# Mutating an antibody Fv against an alphaproteobacterial translational machinery protein

The target was a translational machinery protein from Alphaproteobacteria.

Target sequence: MSHHFHAVVWIDHHEARILEFNADDAKTDKVVLKHAATRKHAQFSGHASWRASEDTGFFDEVAAKLEGIGEILIVGPANAKLGFLKRLQAKHGSVADHVVGIETVDHPGDGELLNYAKAYFRKADRMLPQVD

Starting Fv, numbered sequentially along each chain: VH: QVQLVQSGAEVKKPGASVKVSCKASGYTFTSYWINWVRQAPGQGLEWMGDIYPGDGDTQYDKKFQGRVTMTRDTSISTAYMELSRLRSDDTAVYYCARPGNRRKLDYYMGVWGQGTTVTVSS VL: DIQMTQSPSFLSASVGDRVTITCRASQGNSLNLAWYQQKPEKAPKRLIYALYNLTSGVPSRFSGSGSGTEFTLTISSLQPEDFATYYCQQRQLFYMTFGQGTKLEIK

In silico complex, binder last:
């Protein structure tokens, strides 16, 4: 799993799609993770506390798939990306340190997501602090 | 401390060009995009574009494409914005600005120059 | 491109009042929203970045919030130094768009 420098994670409360790639390489790897939680918890919408509890396990699984990635872009349609970023910052510092952006993206196809991510990294890579 | 210090006020005639400078200090100049924003009298803020001093790459808003040129001199940590074929409605205060710490995802203009007033009148 | 519309354009209020300024994006929620305060003949000062993070040194009476396409800046108890023009700003693939501004005046 050490071949790819970049990843984009599209995440909502039901799933995460991870595309891993190198900027100058056509090869792209895909991982899909499904959240165990179901629609019956959503029947009580407006009670974010119960969803947050179940989401941490899911976020931890997604974080594990991002270990060793050099630069990570987090995207998604709604608030799951915020919860995921907060979880990374609290419990997965080795992954959080490599997050370079968080953006709102509706439910894209894989090609659309990859193109978005490549455009994003071309700009964001020129904003990297000089760090060791 | 991070600073952006701009060149002094300019008075120009229509059809001329103006070149505003923005000298950076207190950080690694080549590692942060420099944005240019203008503000006409009594009006709001208008983003013009940016430049990455490390390689000179630029991005311009469509309104200014063809009239604006952004450059830099890394030996003196200075960015430049040149606007050509000036019109009276180019009268404005021109600002340079830099984003915050990328590690904190702070891509917003946290450090601003003092502004350069450009007056275009006949 | 995302268009940003602020409301109200002008707001008259008294010291001690709670004030809310709204910014509406033409599409899609983003953490890439910032709020700026500008006093006459001064450069803008960033108050809030990434939707709700206060810039160092900004008083806690300022707060940002929002979801969907609507975002708010709240000043919980106005002070004399808060009378200024306020701008929201969003960023999409590093293109930046400002709202048209809200002038907050003393009543």
């Amino acid at each position: 799993m050490s071949h790819h420098f970049h990843a984009v994670v599209w995440i909502d409360h039901h799933e995460a799609r991870i595309l891993e790639f190198n900027a100058d390489d056509a090869k792209t790897d895909k991982v899909v993770l499904k959240h165990a939680a179901t629609r019956k918890h959503a029947q009580f919408s407006g009670h974010a506390s119960w969803r947050a509890s179940e989401d941490t396990g899911f976020f931890d699984e997604v974080a594990a798939k991002l270990e060793g990635i050099g630069e990570i872009l987090i995207v998604g349609p709604a608030n799951a990306k915020l919860g995921f970023l907060k979880r990374l910052q609290a419990k997965h510092g080795s992954v959080a340190d490599h997050v370079v952006g968080i953006e709102t993206v509706d439910h894209p196809g894989d090609g659309e997501l990859l193109n978005y991510a490549k455009a994003y990294f071309r700009k964001a890579d020129r904003m990297l602090p000089q760090v060791d | 401390q991070v600073q952006l210090v701009q060149s002094g006020a300019e008075v120009k005639k229509p059809g001329a060009s103006v070149k505003v400078s923005c000298k950076a200090s207190g950080y690694t100049f080549t590692s942060y995009w420099i944005n240019w924003v203008r503000q006409a009298p009594g009006q709001g803020l208008e983003w013009m574009g940016d430049i990455y001093p490390g390689d000179g790459d630029t991005q311009y808003d469509k309104k200014f494409q063809g009239r604006v040129t952004m450059t830099r001199d890394t030996s003196i940590s200075t960015a430049y914005m040149e606007l050509s074929r000036l019109r009276s409605d180019d009268t404005a205060v021109y600002y340079c600005a830099r984003p915050g710490n990328r590690r904190k995802l702070d891509y917003y203009m946290g450090v601003w120059g003092q502004g350069t007033t450009v007056t275009v009148s006949s | 491109d995302i268009q940003m519309t602020q409301s109200p354009s002008f707001l008259s209020a008294s010291v001690g009042d709670r004030v809310t300024i709204t910014c509406r994006a033409s599409q899609g929620n983003s953490l890439n929203l910032a709020w700026y305060q500008q006093k006459p003949e001064k450069a803008p000062k960033r108050l809030i970045y990434a939707l709700y993070n206060l810039t160092s040194g900004v008083p806690s009476r300022f707060s940002g919030s929002g979801s969907g396409t609507e975002f708010t800046l709240t000043i919980s108890s106005l002070q004399p130094e808060d009378f200024a023009t306020y701008y929201c700003q969003q960023r999409q693939l590093f293109y930046m768009t400002f709202g048209q501004g809200t002038k907050l005046e003393i009543k």

All structures and binding outcomes described here were predicted by computation, not measured.

1. The first step made two VL mutations, N to H at position 29 and F to M at position 94, and the variant ranked far worse than its parent, the starting Fv. VL H29 kept the asparagine's backbone hydrogen bond to target T104 and also reached target A78 and K81. VL F94 had rested against a helical patch formed by target Y120, K123, A124 and M127, whereas methionine met only K123. Losing the ring's broad contact probably outweighed the gains at position 29, though the mutations were not tested separately. The parent was kept.

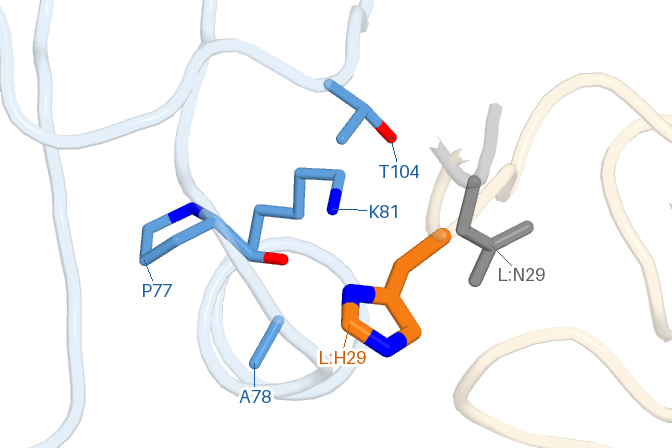
VL N to H at position 29 near target A78, K81 and T104, with the old side chain in gray, the new one in orange and target residues in blue. The close-ups each come from a single predicted structure, whose polar contacts are dashed; the description keeps to bonds found in a majority of the models.

2. This step combined L to F at VH position 105, N to I at VL position 29 and L to F at VL position 93. The variant was predicted to bind more tightly and became the parent. VH F105 extended the leucine's contact with target V99 and V100 to L85 and G101. VL F93 still lay against target Y116 and Y120, adding A119 and a backbone hydrogen bond to E103. VL I29 only grazed target T104, but VL S30 and Q92 now hydrogen-bonded to that residue. The larger rings plausibly covered nonpolar surface more fully, although no single mutation could be credited.

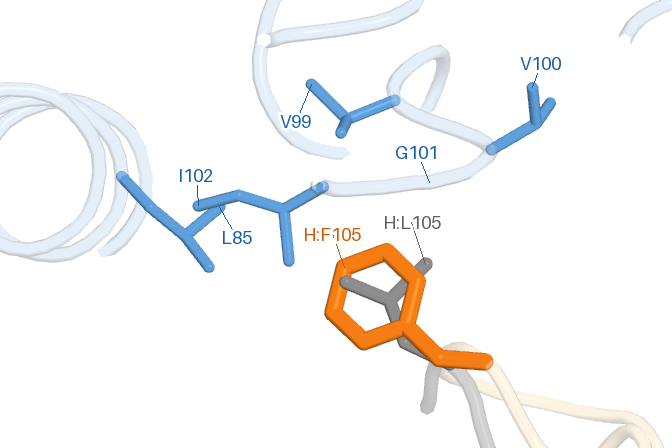
VH L to F at position 105, with target L85, V99, V100 and G101.

3. Mutating K to D at VH position 104 and S to D at VL position 30 left the ranking about the same. VH K104 had only brushed target D97, and the aspartate found no lasting partner. VL D30 preserved hydrogen bonding to target T104 and added a salt bridge to target K81. The cost of stripping water from the charges may have offset that pairing. Neither mutation was carried forward.

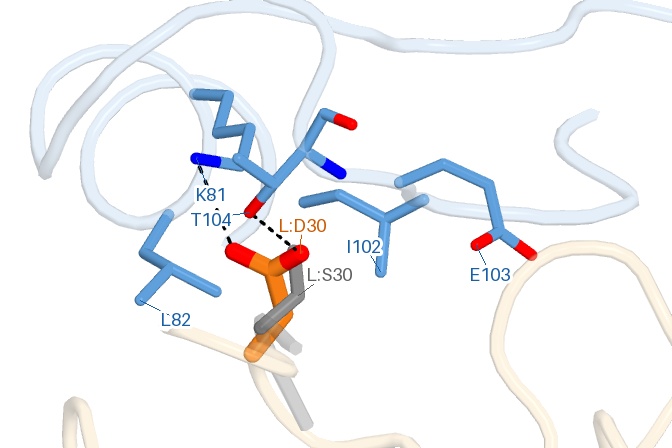
VL S to D at position 30, with target K81, E103 and T104.

4. With Y to R at VH position 107 and F to Y at VL position 94, the design ranked far worse, and the parent stayed. VH Y107 had hydrogen-bonded to the backbone of target V100 and leaned on target M127, which VL F94 also touched. The variant could not be placed reliably on the target, so its contacts were unknown. A new charge and a new hydroxyl may have been poorly tolerated around the nonpolar methionine, but either mutation could have been responsible.

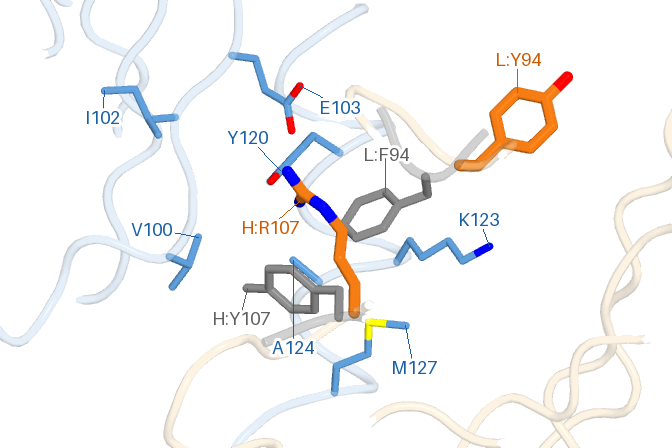
VH Y to R at position 107 and VL F to Y at position 94, overlaid on the parent's pose beside target V100, Y120, K123 and M127.

5. Three VL mutations, R to K at position 91, F to M at position 93 and F to V at position 94, were together predicted to destabilize the complex and were dropped. VL K91 maintained the salt bridge to target E103. VL M93 still met target Y116, A119 and Y120 but lost the backbone hydrogen bond to E103. VL V94 gained a backbone hydrogen bond to target K123 while giving up Y120, A124 and M127, which suggested that valine was too short to span the patch.

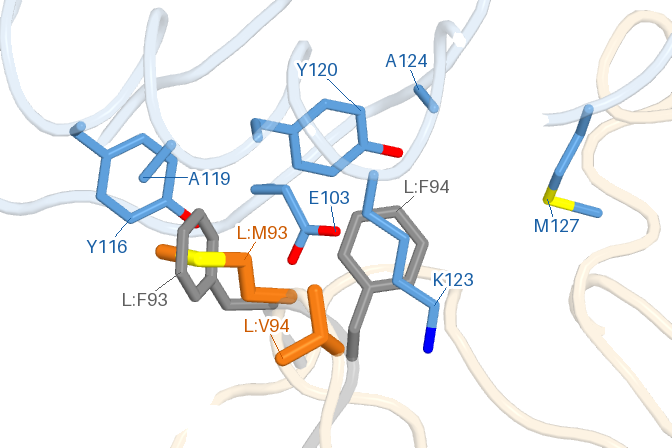
VL F to M at position 93 and F to V at position 94, with target Y116, Y120, K123 and M127.

6. A single mutation, N to R at VH position 101, ranked better and gave a new parent. The asparagine had made no persistent contact, and the arginine only skimmed target M127, so direct contact explained little. Next door, however, VH R102 gained hydrogen bonds to the backbone of target D125 and R126, and VH W33 bonded to the backbone of target K123. The benefit may have been indirect, through a change in how the VH CDR3 loop sat at the end of the target helix.

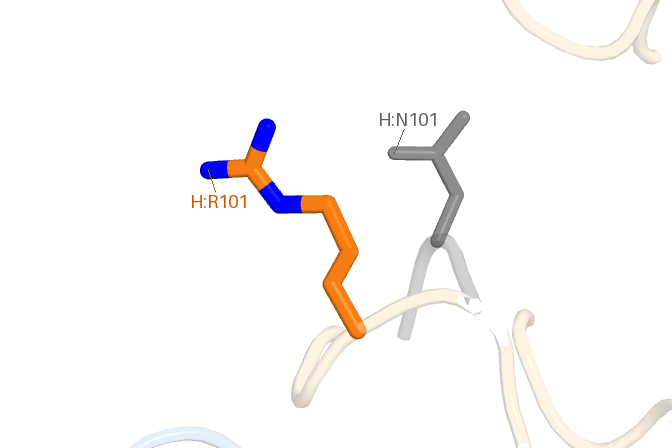
VH N to R at position 101, with the earlier binder overlaid on the variant's pose and no target residue near enough to draw.

7. Next came S to A at VL position 30 and R to K at VL position 91, a pair predicted to stabilize the complex. Both passed into the parent. VL S30 had hydrogen-bonded to target T104, whereas alanine made a nonpolar contact with target I102. VL K91 held the salt bridge to target E103, as arginine had. Since exposed polar groups can bond to water instead, the hydrogen bonds may have been worth less than the new contact, although the lysine's share was unknown.

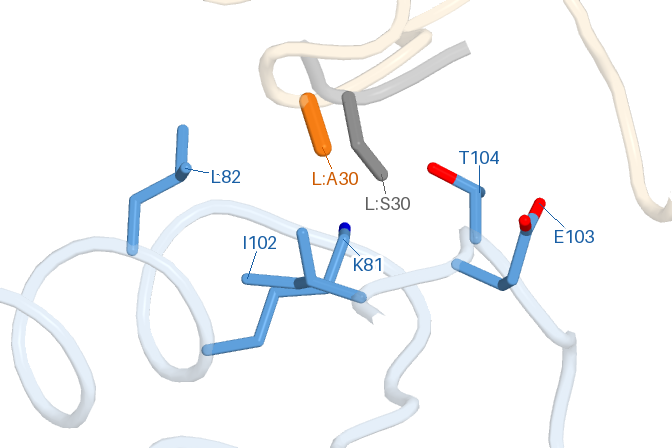
VL S to A at position 30, with target I102, E103 and T104.

8. Changing F to D at VL position 94 gave a variant predicted to bind far more weakly, so the parent was retained. The aspartate made no stable contact where the ring had covered target Y120, K123, A124 and M127. The Fv also shifted, and VH R102 lost its bonds to the backbone of target D125 and R126. This step isolated position 94. Even with target K123 nearby, a small charged group apparently could not stand in for a broad hydrophobic one.

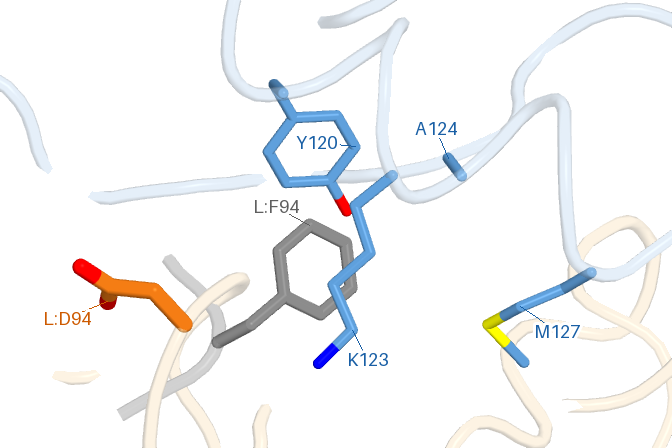
VL F to D at position 94, with target Y120, K123, A124 and M127.

9. The combination of W to S at VH position 33, L to R at VL position 31 and F to G at VL position 94 ranked far worse and was discarded. No dependable model of the complex emerged. In the parent, VH W33 had lain against target K123, R126 and M127, VL L31 against target I102, and VL F94 against its helical patch. Removing both aromatic side chains while putting a charge beside I102 probably took away too much nonpolar contact.

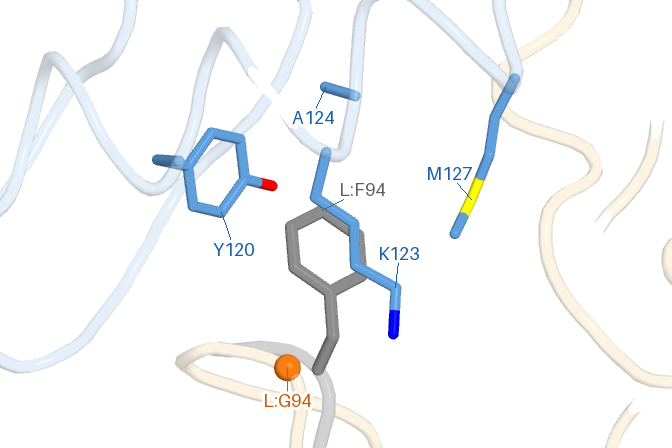
VL F to G at position 94, overlaid on the parent's pose beside target Y120, K123, A124 and M127.

10. In VH, S to M at position 31, D to P at position 57 and Y to M at position 107 led to weaker predicted binding, leaving the parent in place. VH M31 reached target L128, where serine had hardly engaged the target. VH P57 still touched target R126 but could not form the aspartate's salt bridges to R122 and R126. VH M107 retained target M127 while losing L128 and the hydrogen bond to the V100 backbone. These losses likely exceeded the gain at position 31.

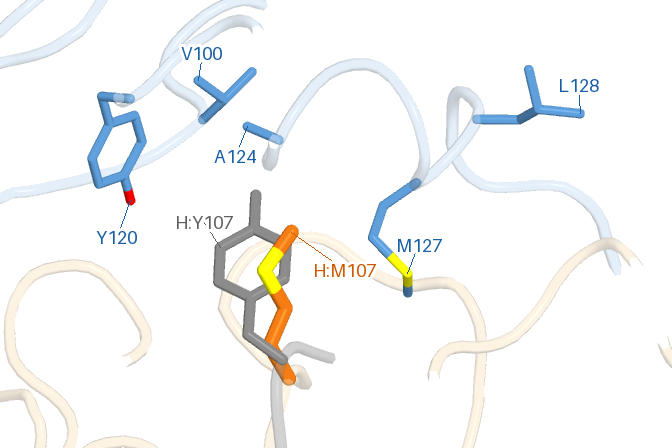
VH Y to M at position 107, with target V100, M127 and L128.

11. A variant carrying Y to L at VH position 107 and F to K at VL position 93 ranked worse and was set aside. Like methionine before it, VH L107 touched only target M127, with no hydroxyl to offer the V100 backbone. VL K93 kept its backbone hydrogen bond to target E103 and its contact with Y116, but no longer met A119 or Y120. Both sites seemed better suited to their aromatic residues, though the effects could not be separated.

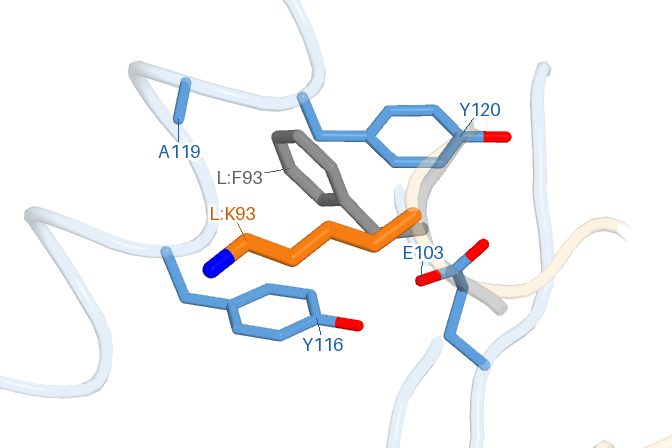
VL F to K at position 93, with target E103, Y116, A119 and Y120.

12. After F to W at VL position 94, predicted binding was essentially unchanged, and the parent kept its phenylalanine. Tryptophan covered the same target residues, Y120, K123, A124 and M127, and added a hydrogen bond to the Y120 backbone. The site appeared to have room for a larger ring, but the extra bond brought no clear net benefit.

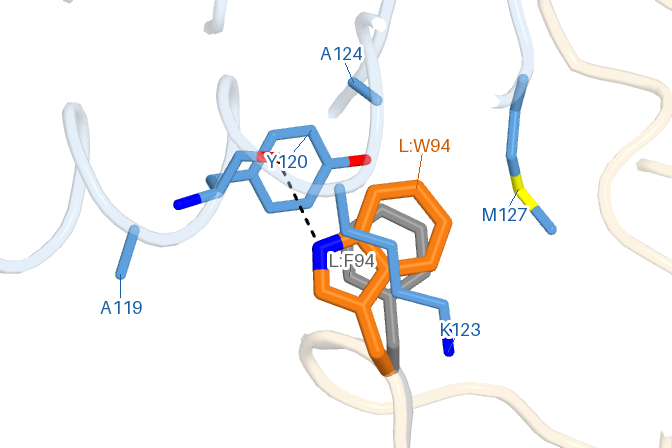
VL F to W at position 94, with target Y120, K123, A124 and M127.

13. On its own, I to K at VL position 29 was predicted to destabilize the complex and was not adopted. Both residues made only glancing contact with target T104, so local contacts did not explain the result. Farther away, VH D57 lost its salt bridge to target R122 and VH K104 its bond to the backbone of target A96, while VL N32 gained a hydrogen bond to target E103. A subtle repositioning of the Fv was one possible cause.

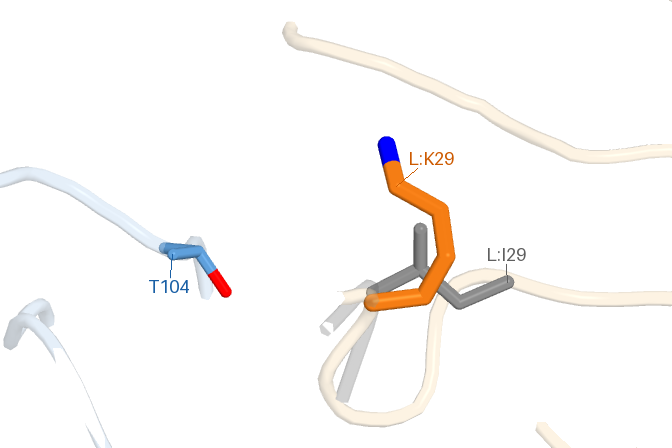
VL I to K at position 29, with target T104.

14. Pairing F to T at VH position 105 with F to M at VL position 94 ranked far worse, and the parent stood. VH T105 touched target V100 but no longer V99 or G101. VL M94 reached target Y120, K123 and A124 but missed M127. VH R102 also lost its bonds to the backbone of target D125 and R126. Shrinking both hydrophobic contacts probably cost more than new contacts from VH S31 and Y32 to target L128 could repay.

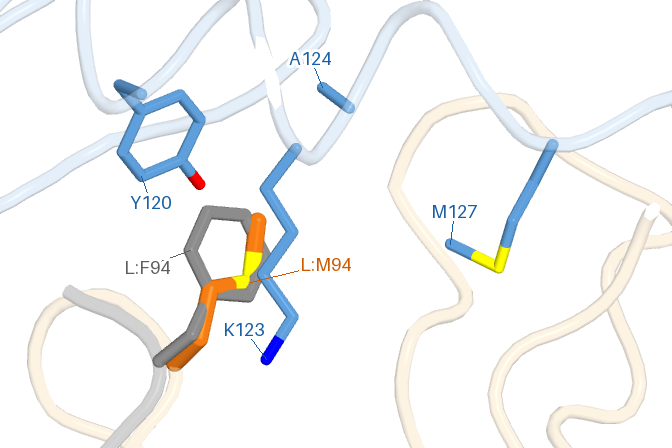
VL F to M at position 94, with target Y120, K123, A124 and M127.

The best design was the parent established in step 7, which ranked far better than the starting Fv and had a confidently predicted interface. In VH it carried N to R at position 101 and L to F at position 105. In VL it carried N to I at position 29, S to A at position 30, R to K at position 91 and L to F at position 93.

Final Fv: VH: QVQLVQSGAEVKKPGASVKVSCKASGYTFTSYWINWVRQAPGQGLEWMGDIYPGDGDTQYDKKFQGRVTMTRDTSISTAYMELSRLRSDDTAVYYCARPGRRRKFDYYMGVWGQGTTVTVSS VL: DIQMTQSPSFLSASVGDRVTITCRASQGIALNLAWYQQKPEKAPKRLIYALYNLTSGVPSRFSGSGSGTEFTLTISSLQPEDFATYYCQQKQFFYMTFGQGTKLEIK

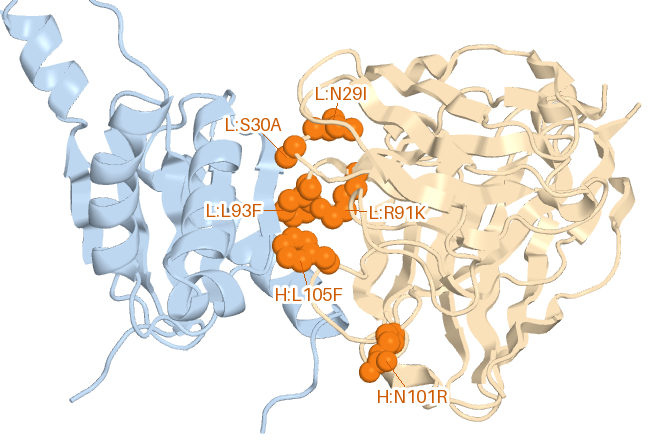
The whole final complex, with the target in pale blue, the binder in pale orange and side chains that differ from the start as orange spheres.

Against this target, the predictions favored an aromatic core. The clearest case was VL position 94, where F or W covered target Y120, K123, A124 and M127. Combined mutations also supported VL F93 against target Y116, A119 and Y120, VH F105 over target V99 to G101, and VH Y107 linking target M127 with the V100 backbone. VH W33 lay across target K123, R126 and M127.

Around that core, the favored design had nonpolar VL A30 and L31 at target I102, a positive VL residue 91 opposite target E103, and acidic VH D50, D55 and D57 facing the basic patch of target R122, K123 and R126. Arginine was preferred to asparagine at VH position 101, perhaps because it helped VH R102 reach the target backbone. The predictions argued against small, flexible or acidic residues at VL position 94, lysine at VL position 29, and trading the core's rings for extra contacts at the rim.